Mutating a minibinder against the bacterial carnitine operon protein CaiE

Target sequence: MIRAYCGISPRIDATAFVADSAEVIGDVTVGRESSIWFQSVVRGDVNYILIGSRTNIQDCCVLHVRKDTYPLIIGDEVTVGHRVVLHGCTVRNRVLIGIGAIVLDGAVVEENSIVGAGTLIPPGFRVPSGTVVMGVPAKVKRDLRPDEIQLIEQSAKNYVEYLKKYI

Starting design: GKKKLSKEDKELMRRLRREFRRLLRAYRRYLRRGGKVSKQDLKFIIRYIKRYRKAMKKNDVDEAEDSLMMLSFQIDNVMP

Here is the predicted structure of the unmutated complex.
Amino acid sequence: MIRAYCGISPRIDATAFVADSAEVIGDVTVGRESSIWFQSVVRGDVNYILIGSRTNIQDCCVLHVRKDTYPLIIGDEVTVGHRVVLHGCTVRNRVLIGIGAIVLDGAVVEENSIVGAGTLIPPGFRVPSGTVVMGVPAKVKRDLRPDEIQLIEQSAKNYVEYLKKYI
Amino acid sequence: GKKKLSKEDKELMRRLRREFRRLLRAYRRYLRRGGKVSKQDLKFIIRYIKRYRKAMKKNDVDEAEDSLMMLSFQIDNVMP
């Protein structure tokens, strides 16, 4: 369902896919060729949510905000794996967030990075550009390998193709 | 050289082997059912299978775990 909150309705690009079972509420912007998959909740009620282009929010994700202090900002070509929680954080372009990761208020995931499955990114933590982080709590594990940016880009391209089957 | 493993690392390596077999069974099942994989995705999958196997032969626990994580991302991505 796509619904207003206090008179503010989501602004979703015509090329984007939003699954019928997803809940998209309030001050939410979704860019070109992005997708929000089944049973995800994207709730821009007490702050805003920006989702860029060619970004996929996979099944059963929770995207929410911190009143007054932290909106949720997600860039382009981002893959947000199944059952991820993004709460009041910033995720830059060309990031892969693994299944079941949690990213908390004020955290910044810089571009061209990978967050491993099940990782907990604590409040205010910064994932440096071009790195892989893993663990609970997250630690920088290594730099991205030369071709891993292409892997992130291919993931985004795959989801652009997958969404076409639903629109 | 093959690295000597702690008790904890031996347990982790056993868990990695189980997960690797599970991932490959799922991927092979997907292909048998007519699943499609782009040339670029296939290249990444093969690369990380090879990295994983090499790391396992060397008892390189960090590289084995990392390679399996990347393989898991890739396989999940092609089986939406």

The starting design, an 80-residue minibinder, rests its second and third helices on CaiE. Helix 2 follows the target helix that carries D147, L151 and Q154. Helix 3 lays M70 and F73 against target strands around I114 and L96, with acidic residues near the target's R142 and R145. All structures and binding effects here are model predictions, and experiments might show otherwise. Mutated residues always belong to the binder, and the partners they contact belong to the target.

1. What do R51Q, E63A and E65M do to the starting design's binding? R51 lies against target R145 despite their like charges, E63 forms a salt bridge with R145, and E65 grazes K141.

Prediction: They weaken it. Q51 hardly reaches R145, and neither A63 nor M65 keeps a steady contact. Losing the hold on R145 probably outweighs any relief from repulsion. The starting design remains the running best.

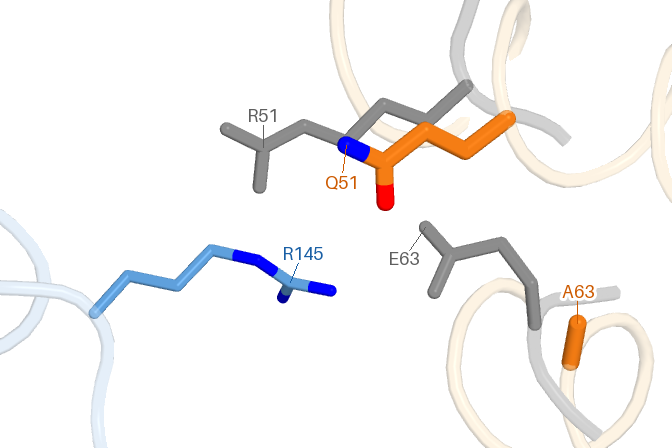
R51Q and E63A near target R145, with old side chains gray, new ones orange and target residues blue. The close-ups each come from a single predicted structure, whose polar contacts are dashed; a bond that most other predictions lack is treated as absent in the text.

2. Are R47Y and M70F worth making? R47 forms a salt bridge with target D147, and M70 nestles among I114, E148 and L151.

Prediction: Probably not, as binding is expected to fall. Y47 touches D147 without pairing charges. F70 keeps methionine's partners, but binder D66 loses its bridge to R145. A rigid ring may fit here less easily than a flexible chain, though either mutation could be responsible.

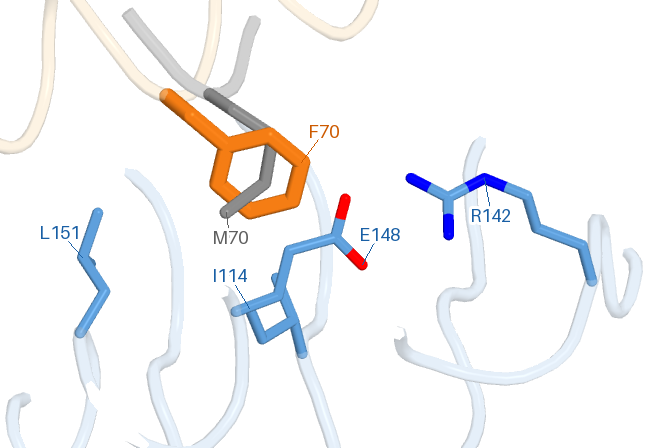
M70F beside target I114, R142, E148 and L151.

3. Do D41S and R47K favour or disfavour binding? D41 hydrogen-bonds to target N158, and R47 pairs with D147.

Prediction: They do neither. S41 keeps the hydrogen bond and K47 the salt bridge, so each appears to do the old residue's job. The running best is unchanged.

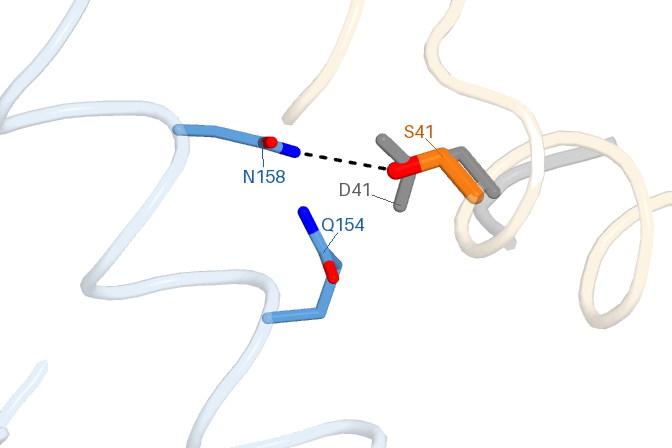
D41S with target Q154 and N158.

4. Up, down or flat: where does binding go after F44Y and Q74A? F44 covers target D147, Q150 and L151, while Q74 leans on L151.

Prediction: Down. Y44 trades D147 for Q154, A74 scarcely meets L151, and binder F73 loses touch with G116. The added hydroxyl may suit this spot poorly, but the contacts do not settle the cause.

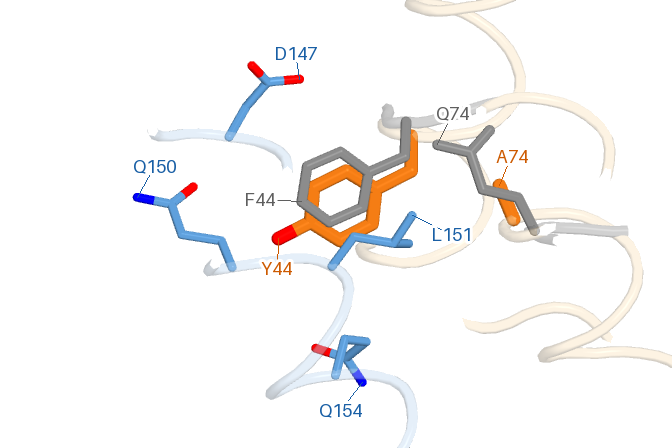
F44Y and Q74A against target D147, Q150, L151 and Q154.

5. How do D41L, F44L and Y48R affect binding? D41 hydrogen-bonds to target N158, F44 lies over D147, Q150 and L151, and Y48 hydrogen-bonds to E148.

Prediction: They weaken it greatly, and the binder cannot be placed reliably. Leucine cannot make D41's hydrogen bond, and R48 might bring positive charge too near target R145, but both explanations are guesses.

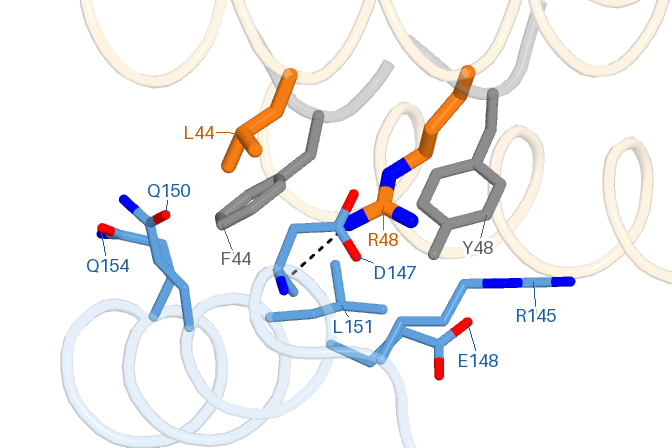
F44L and Y48R near target R145, D147, E148 and L151.

6. Would Y48D, D66L and M70Y pay off? Y48 bonds to target E148, D66 forms salt bridges with R142 and R145, and M70 touches I114, E148 and L151.

Prediction: Probably not; the model expects weaker binding. The binder shifts, with L66 reaching V132 and M134 and Y70 adding a hydrogen bond to E148. D48 has no lasting contact, plausibly because it is short and the target's D147 and E148 repel it.

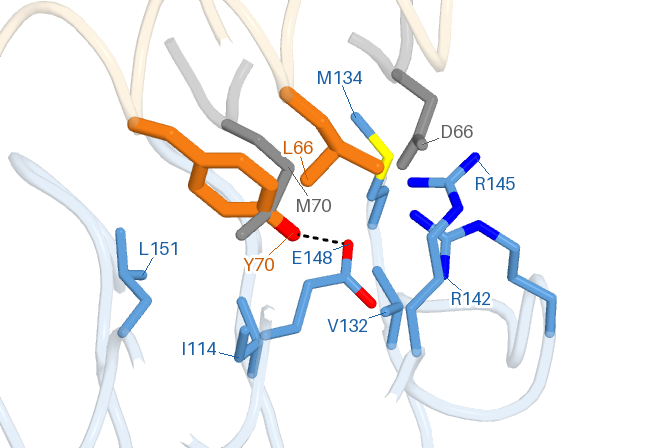
M70Y and D66L among target I114, V132, M134, R142 and E148.

7. Is binding helped or hindered by F44L, R47V and Q74A? F44 sits on target D147, Q150 and L151, R47 bridges to D147, and Q74 touches L151.

Prediction: It is helped. L44 fits against Q150, L151 and Q154, while V47 leaves the interface and A74 only brushes L151. Binder Y48 switches from E148 to D147, hydrogen-bonding to both side chain and backbone. Trial 4 also includes Q74A, so the difference likely lies at 44 or 47, perhaps because smaller side chains let the helices settle together. All three mutations enter the running best.

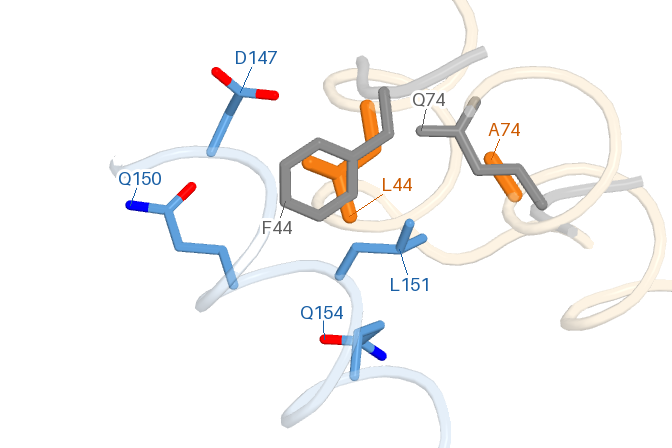
F44L and Q74A with target D147, Q150, L151 and Q154.

8. Does binding rise, fall or stay level with Q40S and M70R? Q40 rests on target Q154, and M70 on I114 and E148.

Prediction: It falls steeply, with no dependable bound arrangement. Arginine probably pays heavily for putting a charge beside nonpolar I114, even with E148 nearby. The shorter S40 may also contribute.

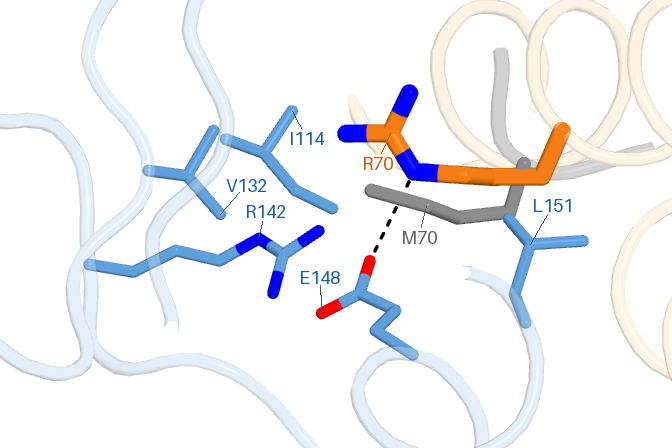
M70R among target I114, V132, R142, E148 and L151.

9. What happens to binding with D41T and L44D? D41 touches target Q154 and bonds to N158, while L44 lies on Q150, L151 and Q154.

Prediction: It becomes much weaker, and the modelled placement is uncertain. Aspartate at 44 would replace a nonpolar contact on L151 with a negative charge close to D147, a likely penalty. Threonine's share is unknown.

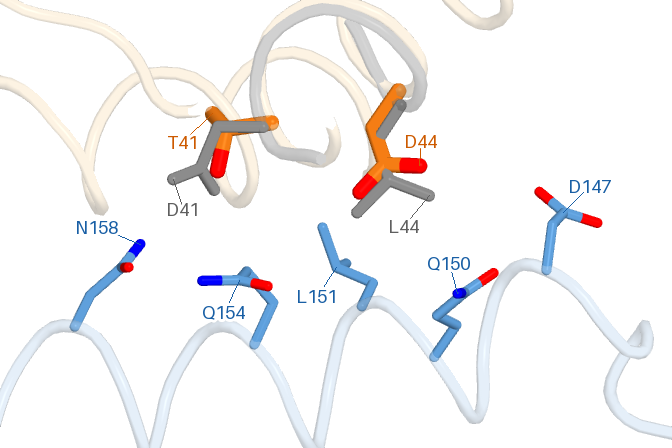
L44D and D41T along target D147, L151, Q154 and N158.

10. Is there anything to gain from D66Y and A74R? D66 pairs with target K141 and R142, and A74 just reaches L151.

Prediction: Probably not, since a large drop is expected and no trustworthy complex emerges. Both new residues are much bulkier and may crowd helix 3 away from the target.

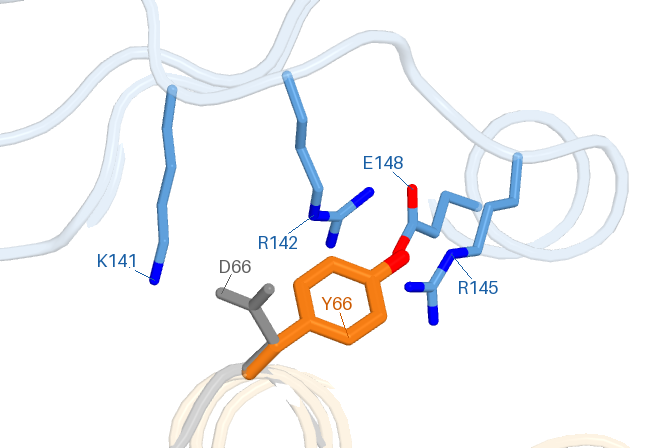
D66Y, laid onto the earlier design's pose, near target K141, R142, R145 and E148.

11. Do R51Y and M70Y work for or against binding? R51 now bridges to target D147 while lying near R145, and M70 contacts I114 and E148.

Prediction: Strongly against. Y51 loses the salt bridge and only skims its neighbours. Y70 touches I114 and L151 and hydrogen-bonds to E148, but binder F73 slips off G98 and I114. The larger ring at 70 may displace F73, compounding the lost charge pair.

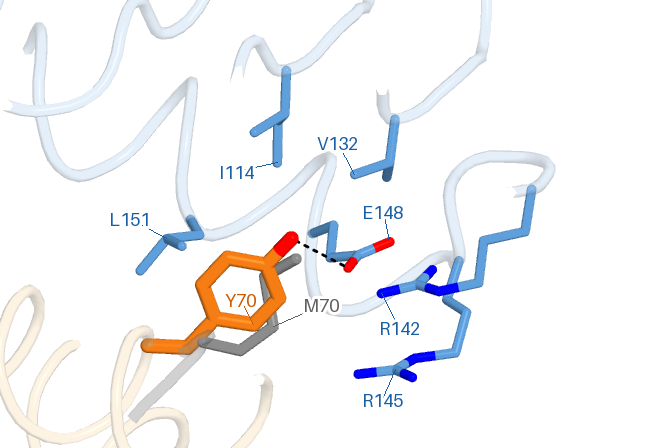
M70Y with target I114, V132, E148 and L151.

12. Which way does binding move after D41N and A74H, if at all? D41 contacts target Q154 and N158, and A74 grazes L151.

Prediction: Far down, leaving the binder's position in doubt. Asparagine could still form a hydrogen bond, and trial 3 suggests that 41 needs no charge. Suspicion therefore falls on the histidine ring, which may lack room beside L151.

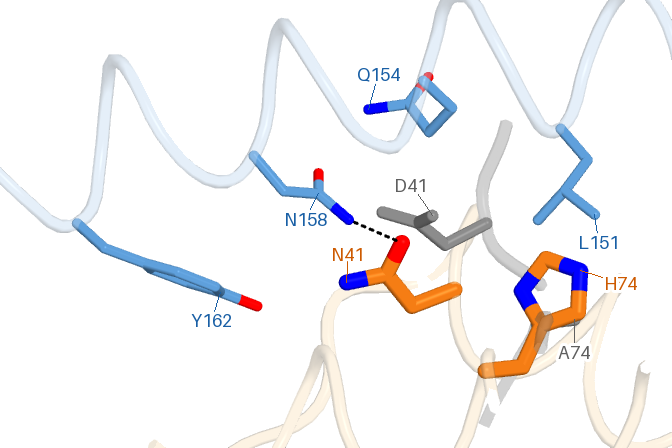
D41N and A74H beside target L151, Q154, N158 and Y162.

13. What do D66M and N77I do to binding? D66 forms salt bridges with target K141 and R142. N77 hydrogen-bonds to S155 and has backbone-mediated bonds to N158 and Y162.

Prediction: They strengthen it. M66 spreads over V132, M134 and K141, and I77 rests on Q154 and S155, keeping the backbone bond with N158. Binder R51 also gains a bridge to E148. Added nonpolar contact seems to more than repay the lost polar bonds, though the credit cannot be divided. Both mutations join the running best.

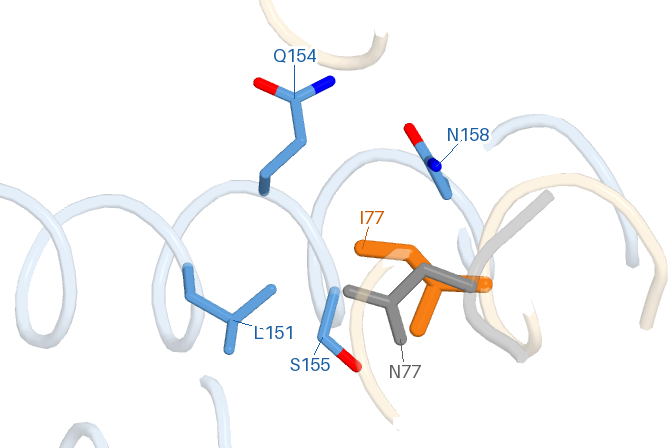
N77I against target L151, Q154, S155 and N158.

14. Are M70N and F73S worth adopting? M70 touches target I114 and E148, while F73 covers L96, G98, I114 and L151.

Prediction: Probably not, because binding is expected to decline. N70 hydrogen-bonds to E148 and both new residues touch L151, but neither reaches L96, G98 or I114. Small polar side chains likely leave this hydrophobic patch poorly covered.

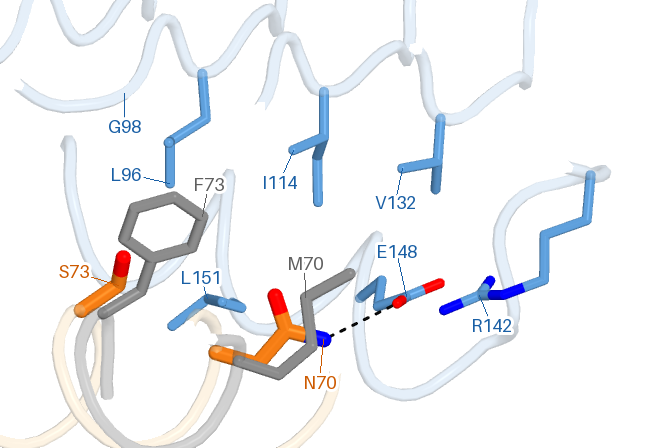
M70N and F73S over target L96, G98, I114, E148 and L151.

15. Do Q40T and M70K favour or disfavour binding? Q40 hydrogen-bonds to target Q150 and touches Q154, and M70 lies against I114 and E148.

Prediction: They disfavour it heavily, and no convincing complex forms. As in trial 8, a positive charge at 70 looks ill suited to I114. Both trials also shorten Q40, so the two effects remain entangled.

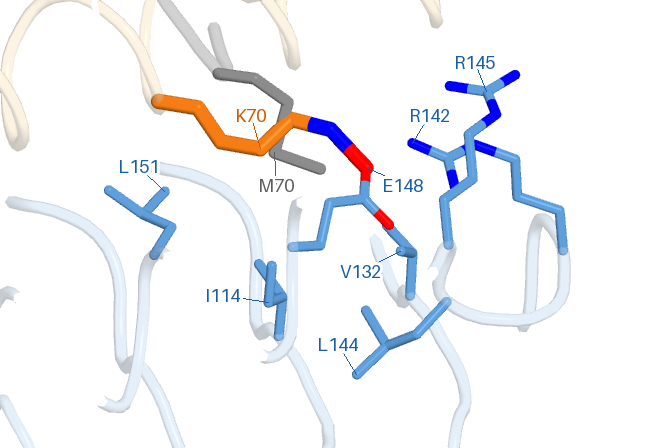
M70K amid target I114, V132, R142, E148 and L151.

16. Up, down or flat: what follows from E63K and I77E? E63 pairs with target R145, and I77 sits on Q154 and S155.

Prediction: Sharply down. K63 finds no stable partner, and binder R51 comes off R145. E77 hydrogen-bonds to S155 and touches Y159, but gives up Q154. Reversing the charge that faces R145 is a likely cost, as is partly burying a glutamate.

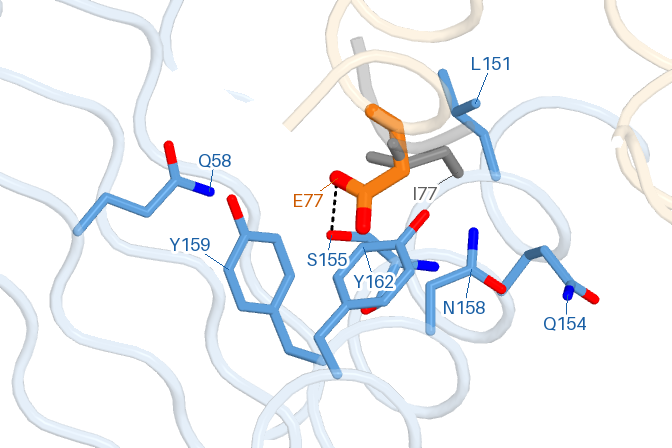
I77E near target Q154, S155, N158, Y159 and Y162.

17. How does binding respond to M66T and P80F? M66 contacts target V132, M134 and K141, while the binder's terminal P80 touches Y159 and Y162.

Prediction: It strengthens. F80 meets an aromatic cluster of target W37, Y159, Y162 and Y166. T66 makes only glancing contact, but binder M70 now reaches V132 and L151, and D62 bridges to K141. Ring packing is a plausible source of the gain, although neither mutation is tested alone. Both pass into the running best.

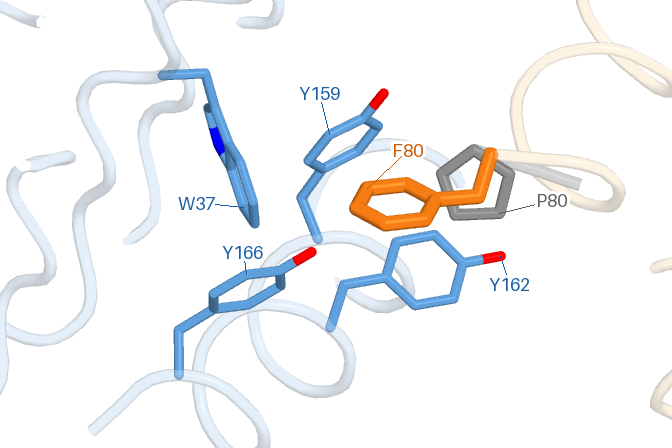
P80F with target W37, Y159, Y162 and Y166.

18. Would R51K and E63I be worthwhile? R51 lies against target R145 and bridges to D147 and E148, while E63 pairs with R145.

Prediction: Probably not; binding is expected to plunge, and the model cannot seat the binder with confidence. Isoleucine cannot offset R145's charge, and lysine may be unable to span both acids as arginine does.

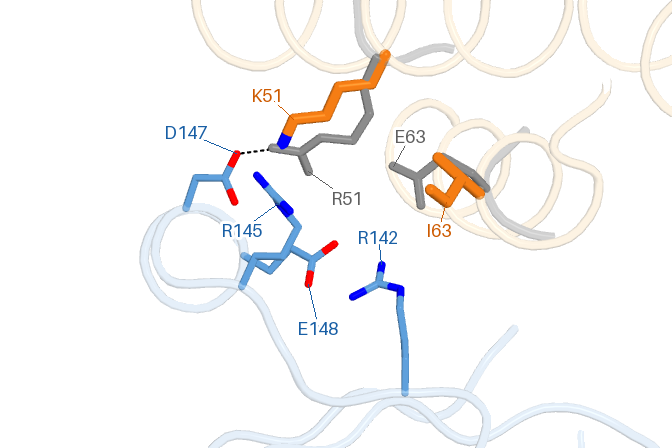
R51K and E63I around target R142, R145, D147 and E148.

The best design overall comes from trial 17. It carries F44L, R47V, D66T, Q74A, N77I and P80F, and is predicted to bind far better than the start, with a confidently modelled interface.

Final design: GKKKLSKEDKELMRRLRREFRRLLRAYRRYLRRGGKVSKQDLKLIIVYIKRYRKAMKKNDVDEAETSLMMLSFAIDIVMF

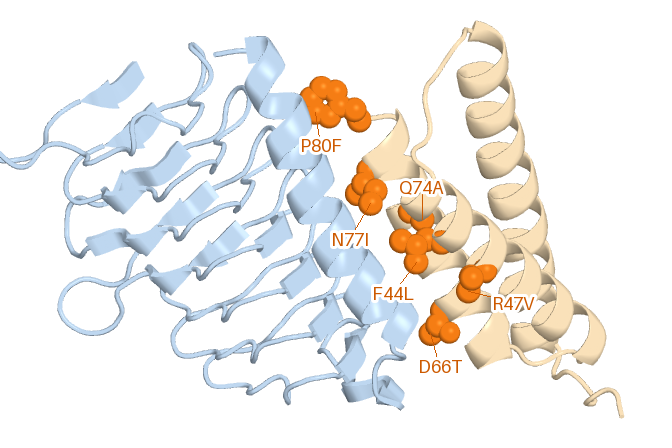
The final complex, with the target pale blue, the binder pale orange and side chains that differ from the start as orange spheres.

What does CaiE want from a binder? The predictions favour a hydrophobic centre, with flexible methionine at binder position 70 and phenylalanine at 73 covering target L96, I114 and L151. Leucine at 44 and isoleucine at 77 extend this packing along the target helix, and phenylalanine at 80 meets the aromatic cluster.

Around that centre, they favour hydrogen bonds from Y48 to target D147 and from a small polar residue at 41 to N158. R51 pairs with target D147 and E148, and E63 with R145. The starting salt bridges at 47 and 66 appear dispensable.

The predictions argue against charges at 44, 70 and 77, rings at 70, bulky residues at 74, small polar residues in the centre, and replacing Y48, R51 or E63. Every trial changes several residues together, so each preference is an inference from combinations.